The starting design is a 94-residue minibinder that lays two long helices, joined by a loop, along the helices of a type VII secretion effector from Enterococcus. All structures and binding effects here are computer predictions, not measurements.

Target: MGKVDINYGQARSEISHIENQINSSLSSAKSAVSQLSSLLNESEGAFVSEIKQQFKAEEQIIIASEGFFREMCQALLSAVDTYEEQDRNISNSMDKAIS

Starting design: MSKKDKNLTPEEREKKKRQEELNKQMKKELRAIIKAAEAFKKIVKKQNEKFLFPPPKAGAPPKAYKLVNKAKDAIFKALDALLKYVKKLLKKLD

This is the structural model for those sequences.
């Protein structure tokens, strides 16, 4: 067990890429669900009611996904940042000068 | 233990111990992220299976369904990318 060589720039870039991809798709999906809700509110019937319920459930999954990815990307960035900081602190502690 | 350990100064042994503890804590955090992402993937899969209806006959525009399905595919792709990357990091700490 020794020092691990993590490319911190690459790690942050990969996390950012994941977050950007999902934010773009979720923004489009939220717009589509809102648009659909408006159209379905002008319609009646048991079939329309079931479609409304299904799209409401999809909206809830989209909202949950926004929160989930924000939390996971934050946790991963925090873990990478903490590891980098502590790794630097450990390396600096080899300085023999009681500075 | 390796013969490198026997040749270490007390300061170098303490540094190695701190590095091992850092790696252990990082692995714990990465495993928690993996567990959460896998659990969320199951939730999204279950919801995706429940959203099974024929193409709309009258009520909803096809474009709206297409955008929602595209978003769900993007959620899975992002979950898989996150899992792949975190597992790669975890393997580096082994």
């Amino acid at each position: 067990m020794g020092k691990v060589d993590i490319n911190y720039g690459q790690a942050r870039s990969e996390i950012s890429h994941i977050e950007n991809q999902i934010n773009s798709s979720l923004s489009s999906a939220k717009s589509a669900v809102s648009q659909l809700s408006s159209l379905l509110n002008e319609s009646e019937g048991a079939f329309v009611s079931e479609i409304k319920q299904q799209f409401k459930a999809e909206e809830q999954i989209i909202i949950a996904s926004e929160g989930f990815f924000r939390e996971m990307c934050q946790a991963l960035l925090s873990a990478v940042d903490t590891y980098e900081e502590q790794d630097r602190n450990i390396s600096n502690s080899m300085d023999k000068a009681i500075s | 233990m390796s013969k490198k350990d026997k040749n270490l100064t007390p300061e170098e042994r303490e540094k190695k111990k701190r590095q091992e503890e850092l790696n252990k804590q990082m692995k714990k955090e990465l495993r928690a992220i993996i567990k959460a992402a896998e659990a969320f993937k199951k939730i999204v899969k279950k919801q995706n299976e429940k959203f099974l209806f024929p193409p709309p006959k009258a009520g909803a525009p096809p474009k709206a369904y297409k955008l929602v399905n595209k978003a769900k595919d993007a959620i899975f792709k992002a979950l898989d990318a996150l899992l792949k990357y975190v597992k790669k990091l975890l393997k580096k700490l082994d």

One binder helix runs from target M94 past Y83 and F68 to Q54. The other returns past target L36, I22 and I18. Much of the contact is hydrophobic, with scattered polar links. Each candidate is made from, and compared with, the best design so far, called the parent. Edits always refer to binder residues.

Does a candidate with Q19K, F53A and V86A gain or lose affinity? Neither, by prediction. Binder K19 trades a hydrogen bond to target Y83 for a salt bridge with target D87. Position 53 has no steady contact either way, and A86 no longer reaches target L76. Gains and losses may cancel, and the parent stays.

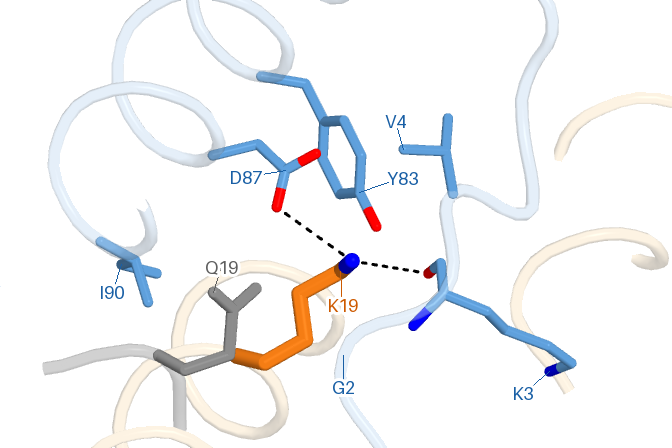
Q19K beside target Y83 and D87, with the old side chain gray, the new one orange and target residues blue. Each close-up shows one of several predicted models, with close polar atoms joined by dashes; the text goes by what most predictions agree on, which may be fewer bonds.

Are M26Y and I75H a gain or a loss? A predicted loss. Binder Y26 keeps target A79 and Y83 but exchanges V80 for I6. Binder I75 rested against target I22, L26 and S65, whereas the more polar histidine only grazes that area. Looser packing is a plausible cause, though either edit could be responsible.

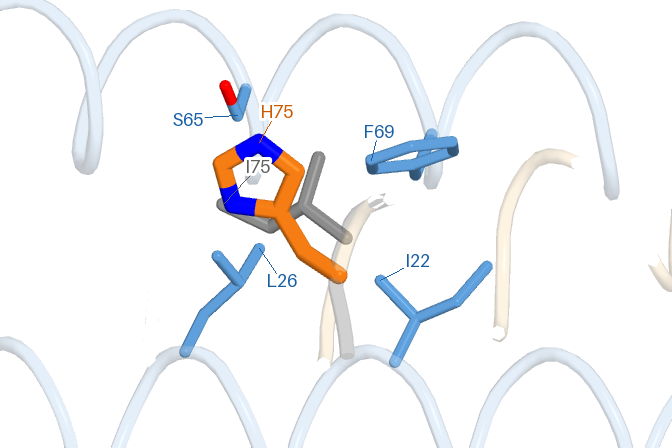
I75H with target I22, L26, S65 and F69.

If F40Y and A74H were the only differences, would binding stay the same? No, it is predicted to increase. Binder Y40 keeps an aromatic ring against target F68, and its added hydroxyl allows hydrogen bonds to target S65 and the backbone at I61. Binder H74 settles against target S25, S28 and A29, a patch of small side chains with room for more than alanine. Both may help, and both are carried into the new parent.

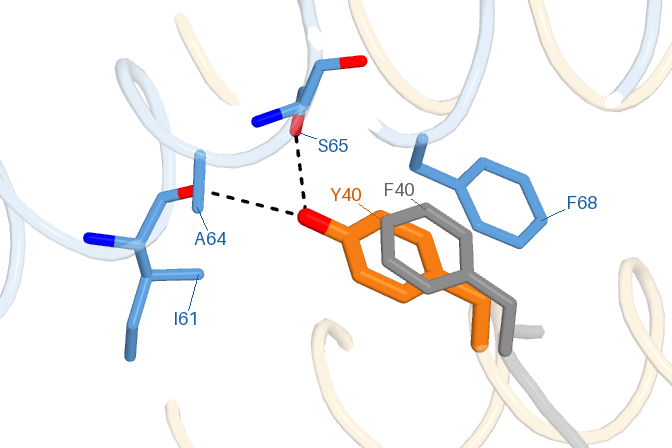
F40Y with target I61, A64, S65 and F68.

Do I33N, Y65I and V68Y raise or lower affinity? They lower it sharply in the prediction. Binder N33 gives up isoleucine's contacts with target A75 and L76 and meets M72, putting a polar amide in greasy surroundings. Binder I65 loses target F55, while Y68 finds only the partners valine already had. Lost hydrophobic contact probably contributes.

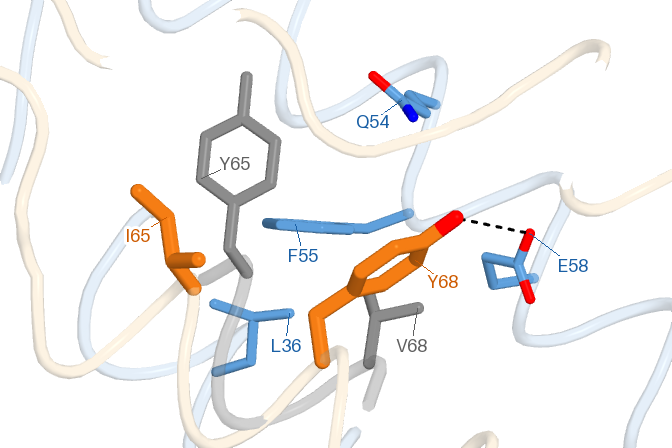
V68Y and Y65I with target L36, Q54, F55 and E58.

Would you call K15R, P54A and L93F a gain or a loss? Seemingly a wash, as modelled. Binder R15 lies against target I90 and M94 as lysine did, and position 54 stays off the interface. Binder F93 adds target I6 to V4 and Y83, with no evident reward.

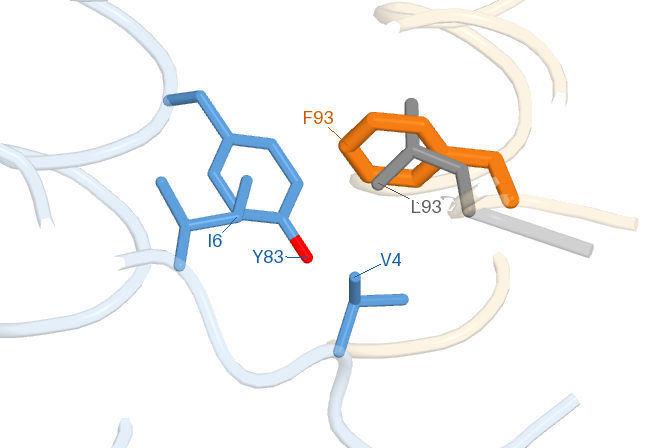
L93F with target V4, I6 and Y83.

With A60L, A71F and I75Q, would binding hold steady? Yes, the prediction is about the same. Binder F71 extends to target V33 and E58, while Q75 makes only faint contacts and L60 slips off target I51. The added ring may compensate for those losses.

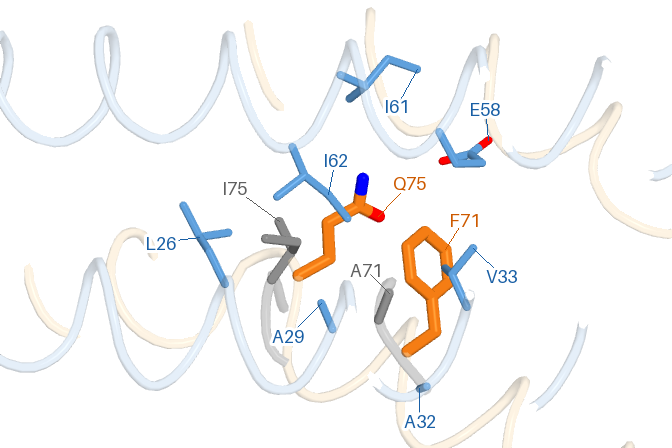
A71F and I75Q with target A29, V33, E58 and I62.

Does affinity rise or fall with G59S, A60V and Y85R? It is predicted to fall. The loop edits keep or add contact around target F47. Binder Y85, however, hydrogen-bonded to target E14 and lay against I15, I18 and L76, and arginine retains only I18. A flexible, charged chain seems a poor substitute for a ring that serves both polar and hydrophobic neighbors.

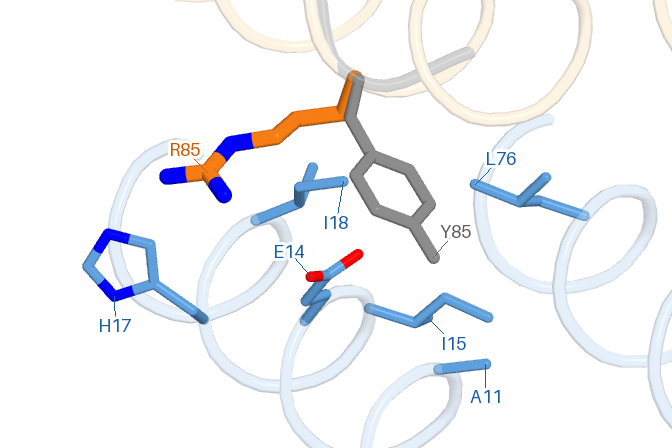
Y85R with target E14, I15, I18 and L76.

Do A78R, A81V and L89A help or hurt? The prediction is a large loss, and the binder cannot be placed reliably, so there are no new contacts to read. In the parent, binder A78 sits against target I22 and F69, while A81 and L89 make only light contact. A long, charged arginine in alanine's hydrophobic niche is the natural suspect, but it is not tested alone.

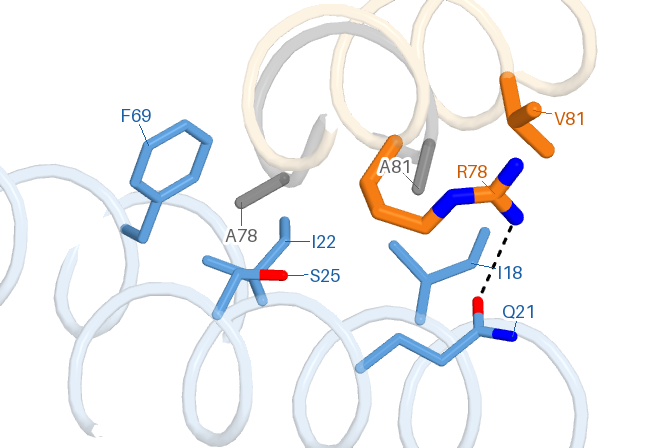
A78R and A81V with target I18, Q21, I22 and F69.

Would F51L, A64T and A71F leave binding unchanged? No, it is expected to decrease. Binder F71 again spreads toward target V33 and E58. Binder L51 loses target Q54 and F55, and T64 moves from F55 to L36. Binder Y65 also lets go of target F55, so uncovering that ring may be the cost.

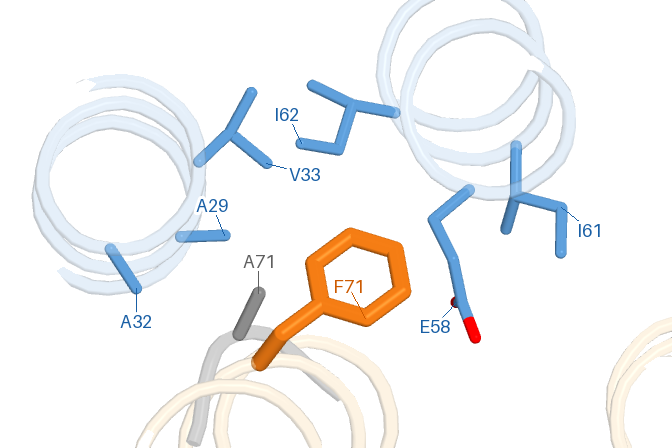
A71F with target A29, V33, E58, I61 and I62.

Does the E14Q, E20S and F51M candidate gain or lose affinity? Neither, as computed. Binder Q14 has no steady partner, and S20 meets target M1. Binder M51 merely brushes target Q54, giving up F55 and E58, so phenylalanine's contacts here appear dispensable in this combination.

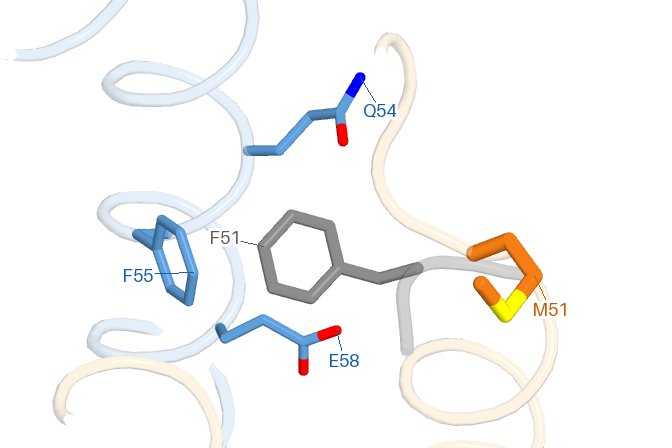
F51M with target Q54, F55 and E58.

Are Y40W, L67W and L79M a gain or a loss? A loss, in the model. Binder W40 still reaches target F68 and bonds to S65, but lacks tyrosine's hydrogen bonds to the target backbone. Binder W67 drops target Q35, while M79 adds target F68. The bulky tryptophans may fit less well, though the blame cannot be divided.

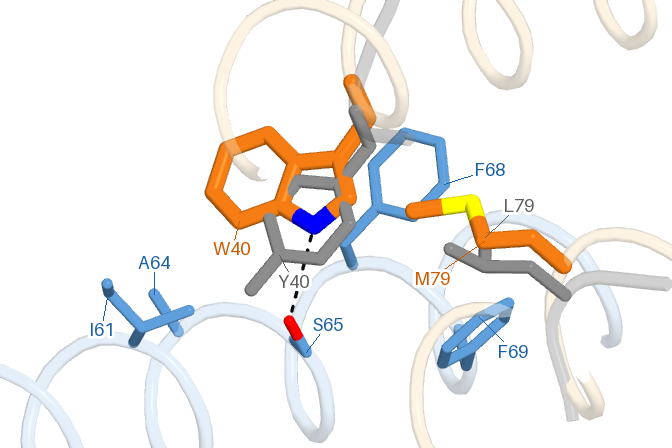
Y40W and L79M with target I61, S65, F68 and F69.

If only K15R and A71K changed, would binding stay the same? No, predicted binding decreases. Binder R15 keeps lysine's partners. Binder K71 leaves target I62 and lies by S28 and A29 with no salt bridge, while Y40 loses its bond to the backbone of target I61. In this pose, the new charge may cost something without a partner to repay it.

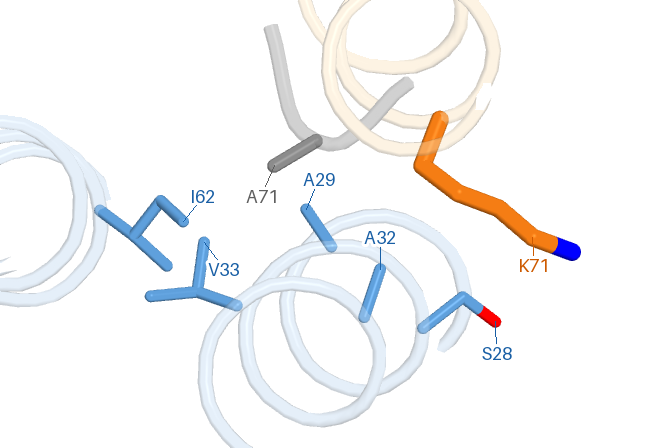
A71K with target S28, A29 and I62.

Do V44M, F51Y and A58L strengthen or weaken binding? They are predicted to weaken it. Binder M44 makes firmer contact with target I61, but Y51 leaves target Q54, F55 and E58, and L58 finds no partner. Since F51M also shed contacts without a penalty, these changes do not fully explain the result.

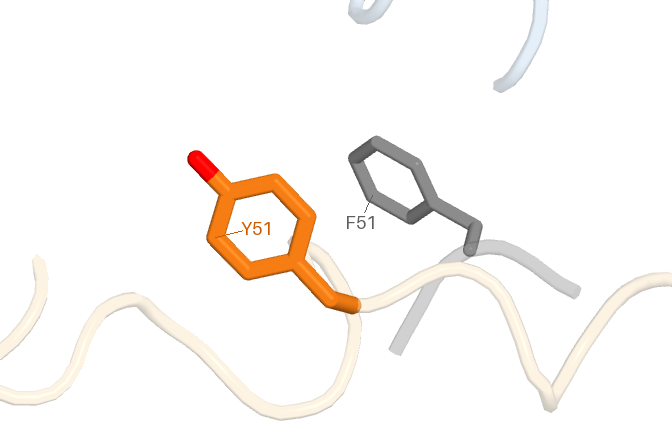
F51Y, with the old binder laid onto the new pose and no target residue close enough to draw.

Would you call Q19Y, I33N and Y65F a gain or a loss? A predicted loss. Binder Y19 reaches target G2, K3 and I90 and hydrogen-bonds to D87 and S91. Binder F65 shifts from target F55 to I51, and N33 again abandons target A75 and L76. Both candidates carrying I33N fare worse, which suggests a hydrophobic site, although both also alter binder Y65.

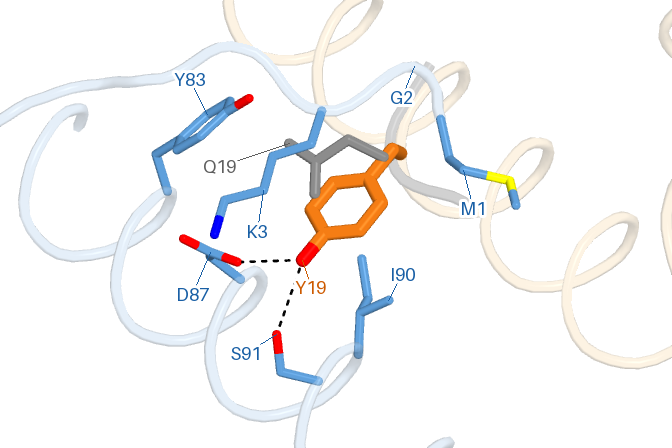
Q19Y with target G2, K3, D87, I90 and S91.

With E12Q, A71K and A81I, would binding remain the same? No, it is predicted to increase. Binder Q12 only skims target M94, but I81 fills out against target I18, Q21 and I22, where alanine had little reach. This time binder K71 lies along target V33 and I61 and forms a salt bridge with E58. That pairing and the fuller packing plausibly explain the gain, which comes even though Y40 loses its bond to target I61. All three edits enter the new parent.

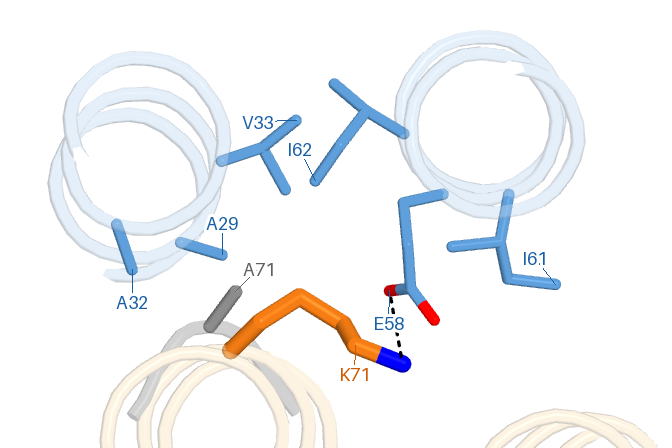
A71K with target V33, E58 and I61.

Do K15R and A64M gain or lose affinity? Neither, by prediction. Binder R15 keeps target M94 but loses I90, while M64 reaches target L36 and F47. The longer side chain beside the loop brings no net benefit, and the parent stays.

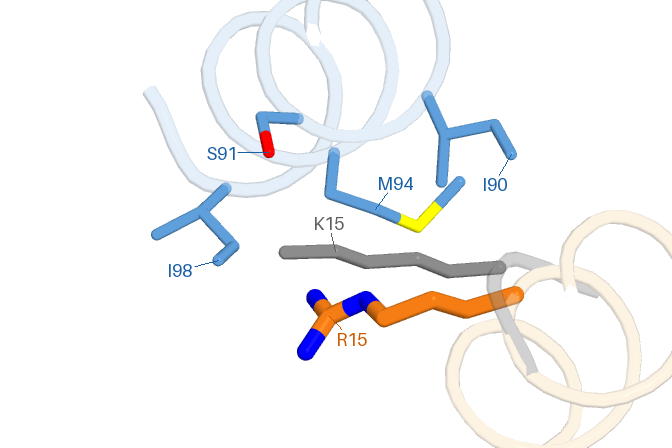
K15R with target I90 and M94.

Are K15R, Q19Y and L93F a gain or a loss? Seemingly neither, as modelled. Binder R15 keeps target I90 and M94, Y19 again hydrogen-bonds to target D87 and S91, and F93 adds target I6, while binder L22 loses target D87. Extra contacts at this end do not translate into stronger predicted binding.

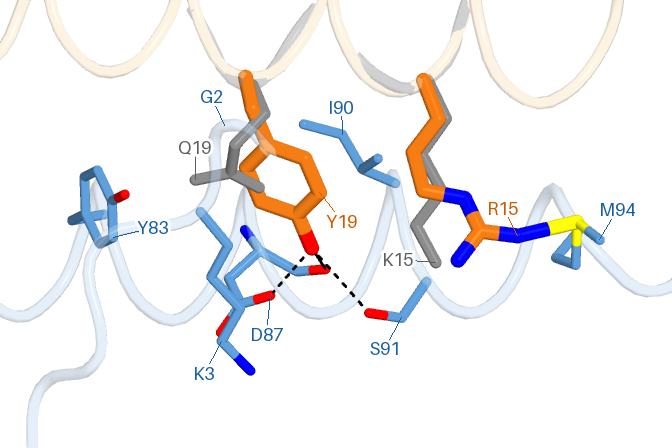
Q19Y and K15R with target Y83, D87, I90, S91 and M94.

The best design overall carries E12Q, F40Y, A71K, A74H and A81I. It is predicted to bind better than the start, with a confidently modelled interface.

Final design: MSKKDKNLTPEQREKKKRQEELNKQMKKELRAIIKAAEAYKKIVKKQNEKFLFPPPKAGAPPKAYKLVNKKKDHIFKALDILLKYVKKLLKKLD

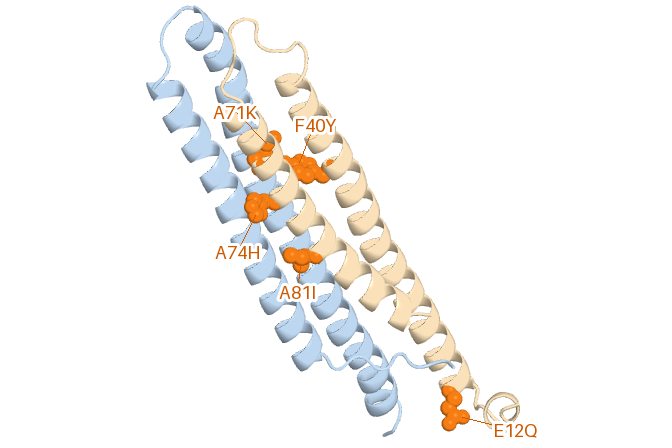
The whole final complex, with the target pale blue, the binder pale orange and side chains that differ from the start as orange spheres.

So what does this target want? The predictions favor a long hydrophobic seam, with binder L22 and M26 against target Y83, I33 against target M72, A75 and L76, and L79 and L82 against target F69. They favor tyrosine at binder positions 40 and 85, where a ring covers hydrophobic surface and a hydroxyl can reach target S65 or E14. Modest growth looks useful where alanine leaves room, with histidine at 74 over target S28 and A29 and isoleucine at 81 against target I18 and I22. Lysine at binder 71 appears welcome when it pairs with target E58. Each of these gains comes from a group of edits, so individual credit remains an inference.

The predictions argue for keeping binder 78 small and against asparagine at 33, tryptophan at 40, arginine at 85 or a lysine at 71 that finds no partner, again judging from edits made together. Larger side chains at binder 15, 19 and 93 show no advantage. What seems to count is fit along the seam, with a partner for each polar group placed in it.